# Shaping a nanobody interface against a DUF2853 family protein

The starting design was a nanobody that sat with all three of its CDR loops against a largely helical surface of the target, a DUF2853 family protein. All structures and effects described here come from a structure prediction model, not from measurement, and real binding may differ.

Target sequence: MADTDWSEDVKKYVPDADDNAIAGIVRHCGIALQSRDASLVSFTDKSELERVREKFLKKKLGLSMSDAELDGAIATIGDKLKDVRNKNRVTVYYLLADHFGKLSDFA

Starting design: QVQLVESGGGLVQAGGSLRLSCAASGFKSRFGFMAWFRRAPGKEREFVAYISSSAVWTEYTDSVKGRFTISRDHAKNTVSLQMNSLRPEDTAVYYCAKGGNYRPSSYTYWGQGTRVTVSA

Predicted complex (target, then binder):
């Protein structure tokens, strides 16, 4: 799974998405992308969403906003993707990094 | 050199519509947020709407929700503001801005503004 499918899914939502930023997010996700389950984000799994908030938003992106504000952004992404069966981690992370102005960190 | 150029302002009767456009040029990065602010006579500049580079993130000030729609066209490198059901209190100079994120303090690039006058 080390290939172009990640970019294709991101571009369904962001047709002009930056390939360098996508590649950087793919590198960040690392071995999680080798597993079908780990390459997806479950928005019904509370512990999964806590890991997104704590490890990606706080630790990787360096955000210091309140848990409520960070959780709100995660929930908004979940709502926008509610009709999508497979919510790709790369796509979710791209949209979150976009919201918080951190895409340039990955490019 | 970087530039934001607004267009589409004018005089319109209350209840009418206008579409503002902002062309961005000279920016090396397409990341970040684009926004519209406005300044009414005798007032401070206020936030109207923003849109993220992905266009997934949008927000509006309460007084324009349901009437204004912000959008962007990545091929033309433009952002637009469709203004419907205009009211006299929407009369202002409208400014396009570019910044790093959703927060108002992040907007460091500004256009010259385009005047919108809504007559009763």
């Amino acid at each position: 799974m080390a290939d172009t499918d990640w970019s294709e899914d991101v571009k369904k939502y962001v047709p002009d998405a930056d390939d360098n930023a996508i590649a950087g997010i793919v590198r960040h996700c690392g071995i999680a992308l080798q597993s079908r389950d780990a390459s997806l984000v479950s928005f019904t799994d509370k512990s999964e969403l806590e890991r997104v908030r704590e490890k990606f938003l706080k630790k990787k992106l360096g955000l210091s906003m309140s848990d409520a504000e960070l959780d709100g952004a995660i929930a908004t992404i979940g709502d926008k993707l509610k009709d999508v069966r497979n919510k790709n981690r790369v796509t979710v992370y791209y949209l979150l990094a976009d919201h918080f102005g951190k895409l340039s960190d990955f490019a | 050199q970087v530039q934001l150029v607004e267009s589409g302002g004018g005089l319109v009767q209350a209840g009418g519509s206008l579409r503002l456009s902002c062309a961005a040029s000279g920016f090396k990065s397409r990341f970040g947020f684009m926004a519209w602010f406005r300044r009414a006579p005798g007032k401070e500049r206020e936030f109207v709407a923003y849109i993220s580079s992905s266009a997934v993130w949008t927000e509006y000030t309460d007084s324009v929700k349901g009437r204004f729609t912000i959008s962007r066209d990545h091929a033309k490198n433009t952002v637009s503001l469709q203004m419907n059901s205009l009211r006299p209190e929407d009369t202002a100079v409208y400014y396009c801005a570019k910044g790093g994120n959703y927060r108002p303090s992040s907007y460091t690039y500004w256009g010259q503004g385009t005047r919108v006058t809504v007559s009763a």

Residues are numbered sequentially along each chain, not by an antibody scheme. In CDR1, R30 formed a salt bridge with target D16, while F31 lay against target D18, L103, S104 and A107. In CDR2, S52, S53 and S54 hydrogen-bonded to target D98, V56 rested on target K80 and L95, and W57 reached target T76, I77 and H99. CDR3 met target M65, E69, H99 and F100.

## The aromatic residues of CDR2 and CDR3

The first variant, Y102R, replaced a CDR3 tyrosine that hydrogen-bonded to target E69 and lay against H99 and F100. Predicted affinity was essentially unchanged, and the start remained the working design. The arginine hydrogen-bonded to the side chain and backbone of target H99, perhaps compensating for the lost ring. Elsewhere, binder W57 gained contact with target K80, and binder R103 lost target M65.

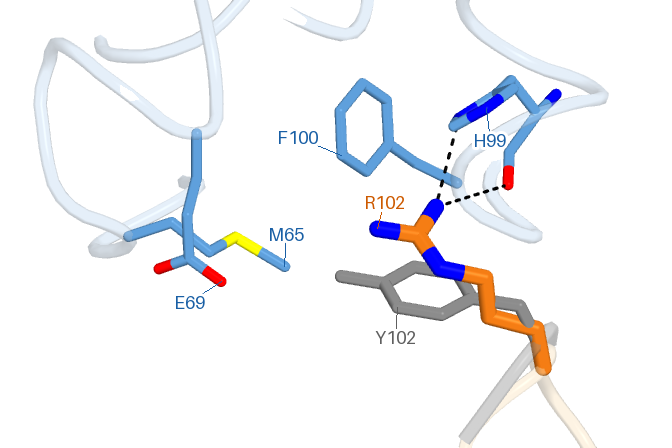
Y102R, with the old side chain in gray, the new one in orange, and target M65, E69, H99 and F100 in blue. In every panel, a dashed line is a polar contact in that particular model; a bond that most other predictions lack is treated as absent in the text.

W57F/G100S/Y102P changed the same tyrosine, a glycine that grazed target G101, and a tryptophan that touched target A73, T76, I77 and H99 and hydrogen-bonded to the L95 backbone. Predicted affinity fell sharply. The binder could not be placed reliably; proline may have distorted CDR3, although this variant did not separate the edits.

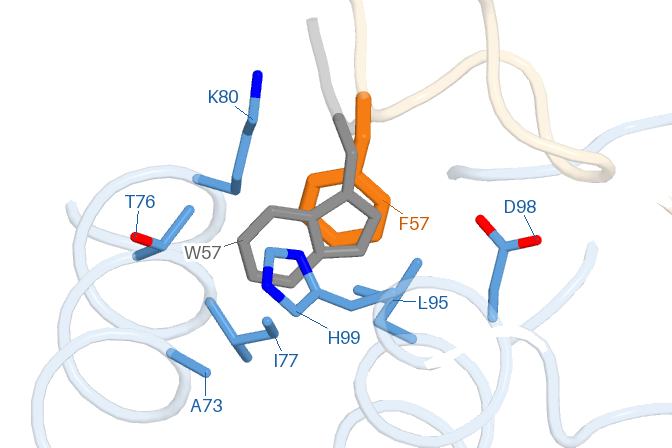
W57F beside target A73, T76, I77, L95 and H99.

## The surface around target D98 and L103

S53T added a methyl group to a CDR2 serine that hydrogen-bonded to target D98. The edit was predicted to strengthen binding and entered the working design. T53 bonded to D98 through its backbone and also touched target L103, suggesting that the slightly larger side chain added useful nonpolar contact without crowding the loop.

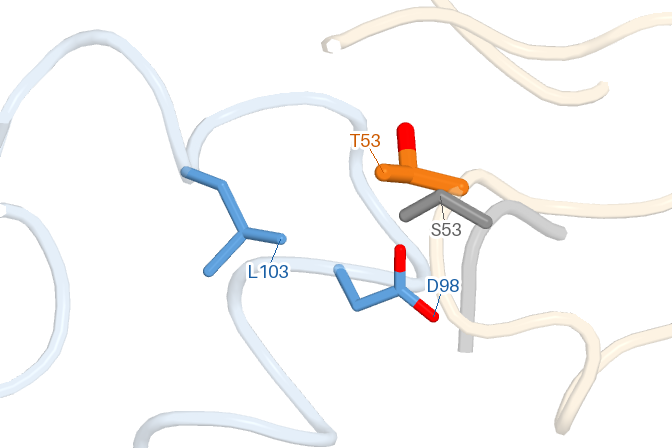
S53T with target D98 and L103.

F31L exchanged the CDR1 ring lying across target D18, L103, S104 and A107 for a branched side chain. This variant was predicted to bind much more weakly and was set aside. No dependable binding arrangement emerged. Since leucine is also hydrophobic, the patch probably favored the broad, flat shape of phenylalanine.

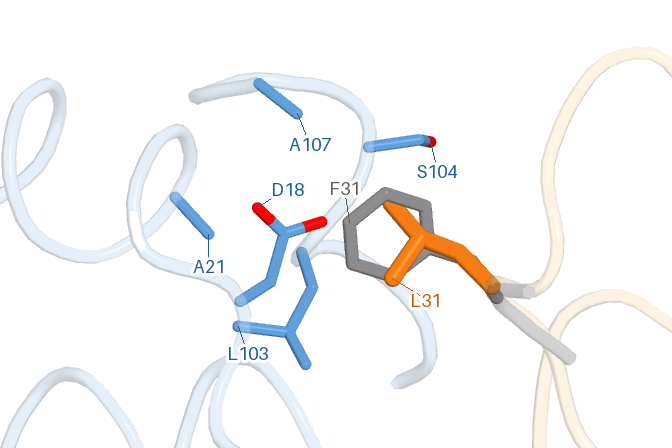
F31L among target D18, A21, L103, S104 and A107.

## CDR3 and CDR2 around target E69 and H99

R103L replaced a CDR3 arginine that, in the working design, touched target M65 and formed a salt bridge with E69. Predicted affinity decreased, so arginine stayed. The leucine only brushed target M65, although binder Y102 gained contact there. Losing the polar link to E69 was the likely cost.

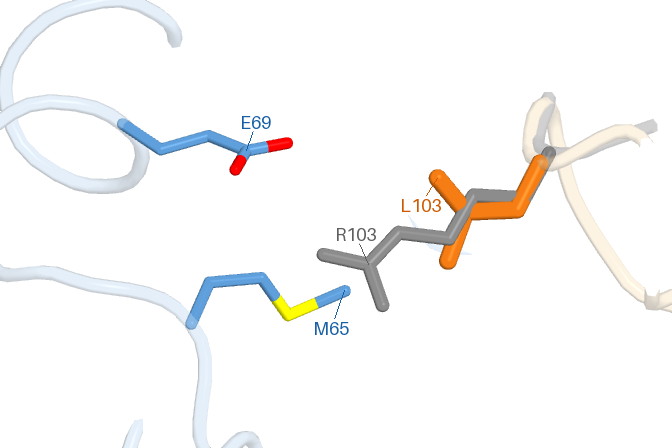
R103L near target M65 and E69.

S52D/G100D/Y102H altered a serine bonded to target D98, the glycine near target G101, and the tyrosine against target E69, H99 and F100. The combination was predicted to weaken binding greatly and was dropped. Its placement was uncertain. An aspartate at binder position 52 could repel target D98, but the other edits may also have contributed.

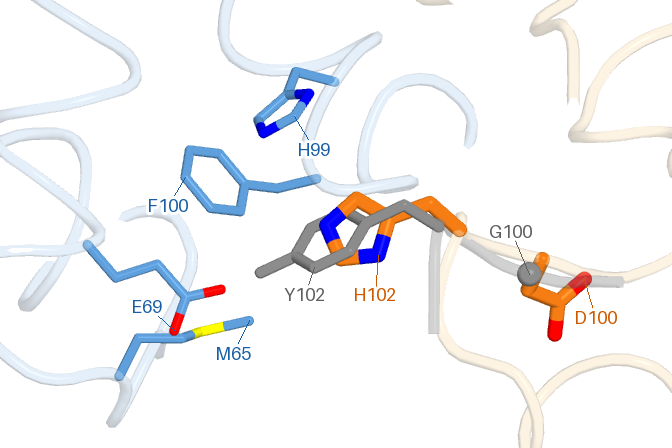
Y102H and G100D, laid onto the earlier design's pose, with target M65, E69, H99 and F100.

A55G/W57F/Y102R changed an alanine with no lasting target contact, the tryptophan spanning target A73, T76, I77, L95, D98 and H99, and again the tyrosine at target E69, H99 and F100. Predicted affinity rose, and all three edits joined S53T in the working design.

F57 lacked the tryptophan's hydrogen bond but nestled among target T76, I77, K80, L95, D98 and H99. R102 formed a salt bridge with target E69 and a hydrogen bond to H99. Binder F33 shifted from target H99 to G101, and binder R103 left target M65. The smaller ring may have fitted better, or glycine may have eased the CDR2 turn. Y102R alone had been neutral in the starting design, and no single edit could be credited here.

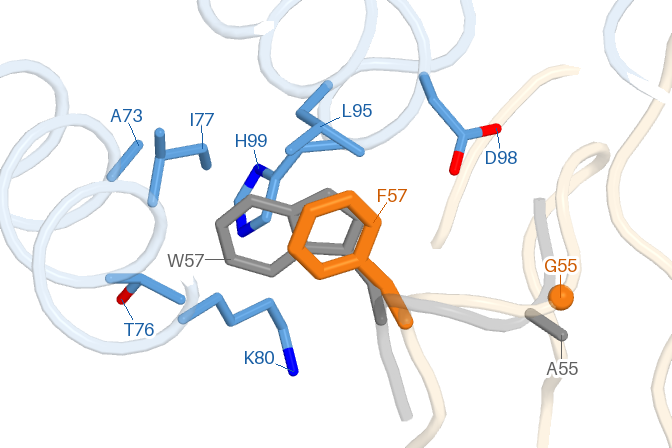
W57F and A55G with target T76, I77, K80, L95, D98 and H99.

F57I removed the binder ring now seated among target T76, I77, K80, L95, D98 and H99. Predicted affinity fell steeply, and phenylalanine was retained. The model found no convincing fit, probably because the shorter, β-branched isoleucine could not fill the space that an aromatic ring covered.

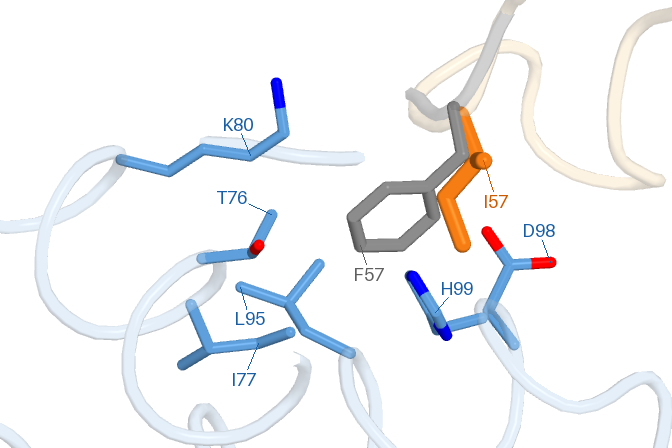
F57I, laid onto the earlier design's pose, among target T76, I77, K80, L95, D98 and H99.

F31I/F57T/R102Y replaced that same ring, the CDR1 ring on target D18, L103, S104 and A107, and the arginine bonded to target E69 and H99. The variant was predicted to bind far more weakly and was not kept. Its contacts could not be assigned with confidence. Tyrosine had been tolerated at binder position 102, so losing the phenylalanines was the likelier cause.

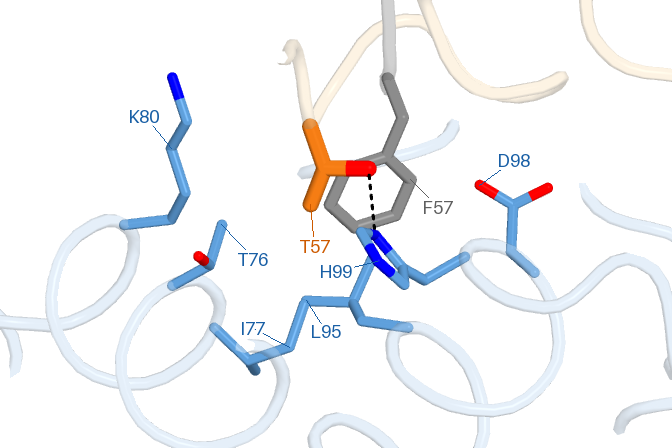
F57T with target T76, I77, K80, L95, D98 and H99.

## The CDR3 edge of the interface

R102H replaced only the binder arginine that paired with target E69 and hydrogen-bonded to H99. Predicted affinity held about level, and the working design kept arginine. Histidine made no persistent target contact, which suggested that the particular bonds made from this position contributed little overall.

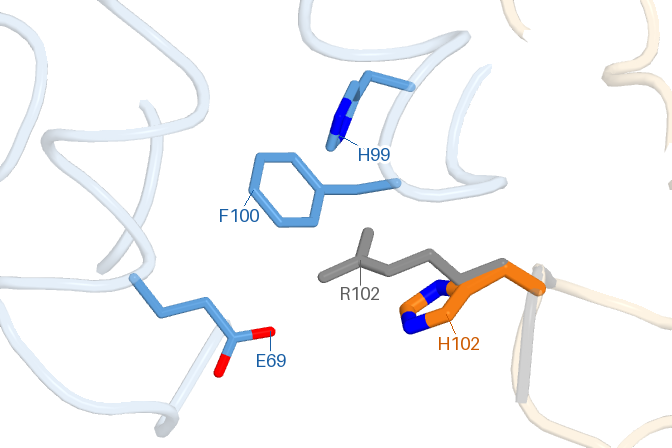
R102H near target E69, H99 and F100.

R103Y changed the neighboring binder arginine, which by now had no stable contact with the target. Predicted affinity increased, and the edit was carried forward. The tyrosine hydrogen-bonded to target E69. Together with the earlier leucine result, this suggested that the position benefited from a polar group able to reach that glutamate.

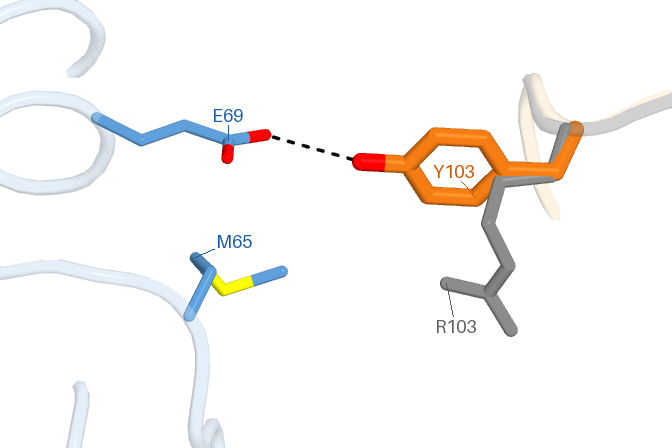
R103Y with target M65 and E69.

R102P put proline in place of the binder arginine still salt-bridged to target E69. The edit was predicted to weaken binding severely and was discarded. Proline had no lasting target contact, but neither had histidine, so the lost bridge seemed an insufficient explanation. More probably, proline's constrained backbone and missing amide hydrogen disturbed the shape of CDR3.

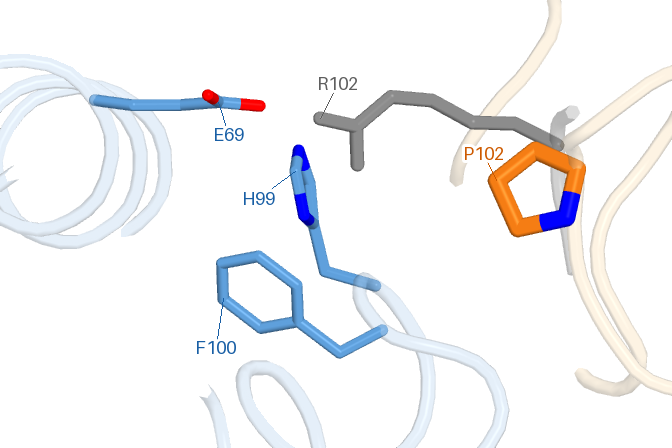
R102P beside target E69, H99 and F100.

## CDR1 and CDR2 beside target L103

T53H introduced a ring where the binder threonine touched target L103 and bonded through its backbone to D98. Predicted affinity decreased greatly, so threonine stayed. Histidine preserved both interactions, while binder F31 lost a contact it had acquired with target A21. Crowding was possible, but the contacts did not readily explain so large an effect.

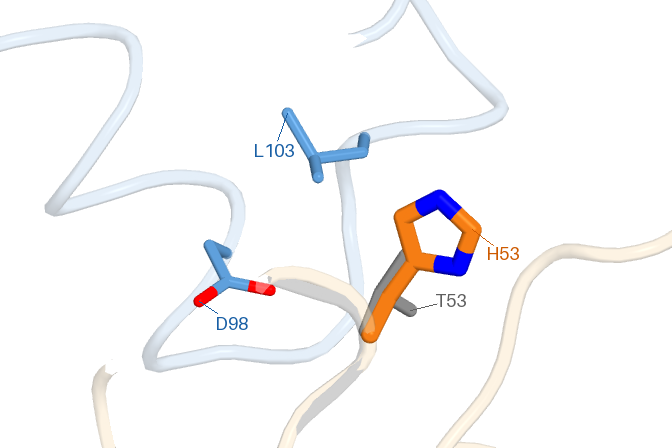
T53H with target D98 and L103.

T53M placed a long, flexible, nonpolar side chain at the same site beside target D98 and L103. This variant was predicted to bind much more weakly, leaving the working design unchanged. No reliable complex was obtained. Methionine's chemistry should suit a neighboring leucine, so its size was the more plausible difficulty.

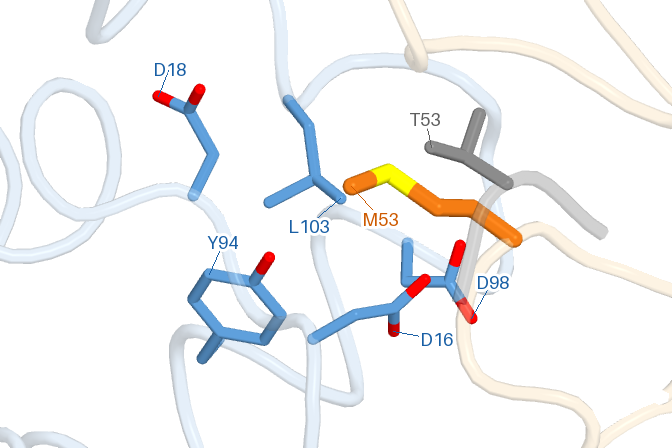
T53M among target D16, D18, Y94, D98 and L103.

F31N/S54N/G100Q put amides in place of the ring on target D18, A21, L103, S104 and A107, a serine that touched target V14 and bonded to D98, and the glycine skimming target G101. Predicted affinity fell a long way, and none of the edits was kept. The binder's position was unresolved. Losing F31 might have sufficed, given the F31L result, so the effects of the other edits remained unknown.

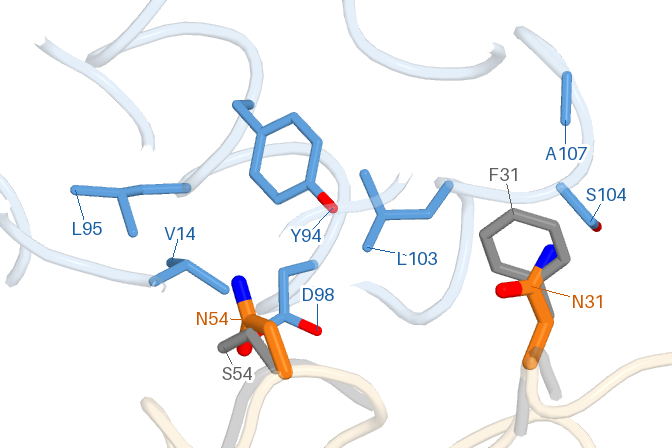
F31N and S54N, laid onto the earlier design's pose, with target V14, D98, L103, S104 and A107.

T53K exchanged the threonine at target D98 and L103 for a positively charged residue. It was predicted to weaken binding drastically and was not adopted. The model could not settle on a placement. Although target D18 and D98 offered negative charge nearby, lysine was probably too large, like histidine and methionine.

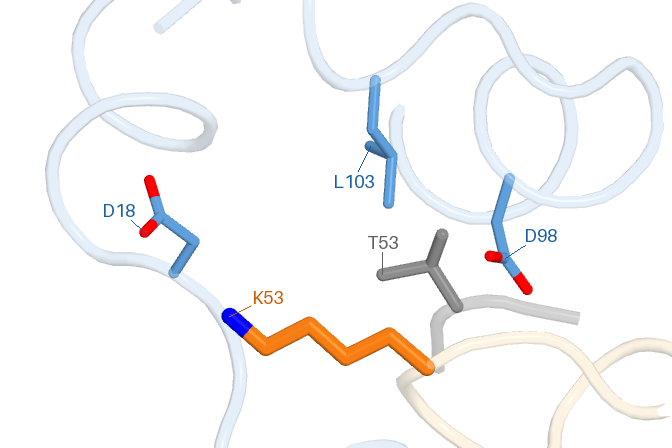
T53K, laid onto the earlier design's pose, near target D18, D98 and L103.

## The interface as a whole

The best design carried S53T/A55G/W57F/Y102R/R103Y. It was predicted to bind far more tightly than the start, with a confidently modelled interface.

Final design: QVQLVESGGGLVQAGGSLRLSCAASGFKSRFGFMAWFRRAPGKEREFVAYISTSGVFTEYTDSVKGRFTISRDHAKNTVSLQMNSLRPEDTAVYYCAKGGNRYPSSYTYWGQGTRVTVSA

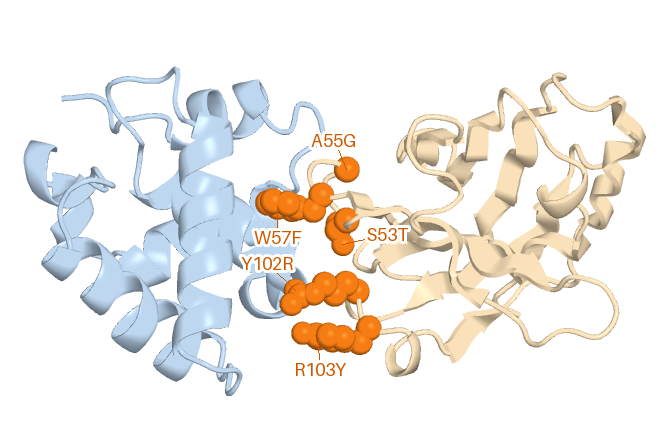
The final complex, with the target in pale blue, the binder in pale orange, and side chains that differ from the start as orange spheres.

The predictions favored aromatic anchors on either side of a compact polar segment. Binder F31 covered the patch around target A21, L103 and A107, while binder F57, assisted by V56, lay against target I77, K80, L95 and H99. The aliphatic replacements tried for these rings greatly lowered predicted affinity. Between the anchors, binder S52, T53 and S54 hydrogen-bonded to target D98. Threonine was preferred at position 53, where serine was workable and the bulkier residues were strongly disfavored.

In CDR3, the predictions favored a side chain at position 103 that could bond to target E69, as tyrosine did, and accepted tyrosine, arginine or histidine at 102. G100 was changed only alongside other residues, so its importance remained open. On these predictions, a binder for this target should keep rings at 31 and 57, present small hydroxyl-bearing residues to target D98, and avoid both bulk at 53 and proline at 102.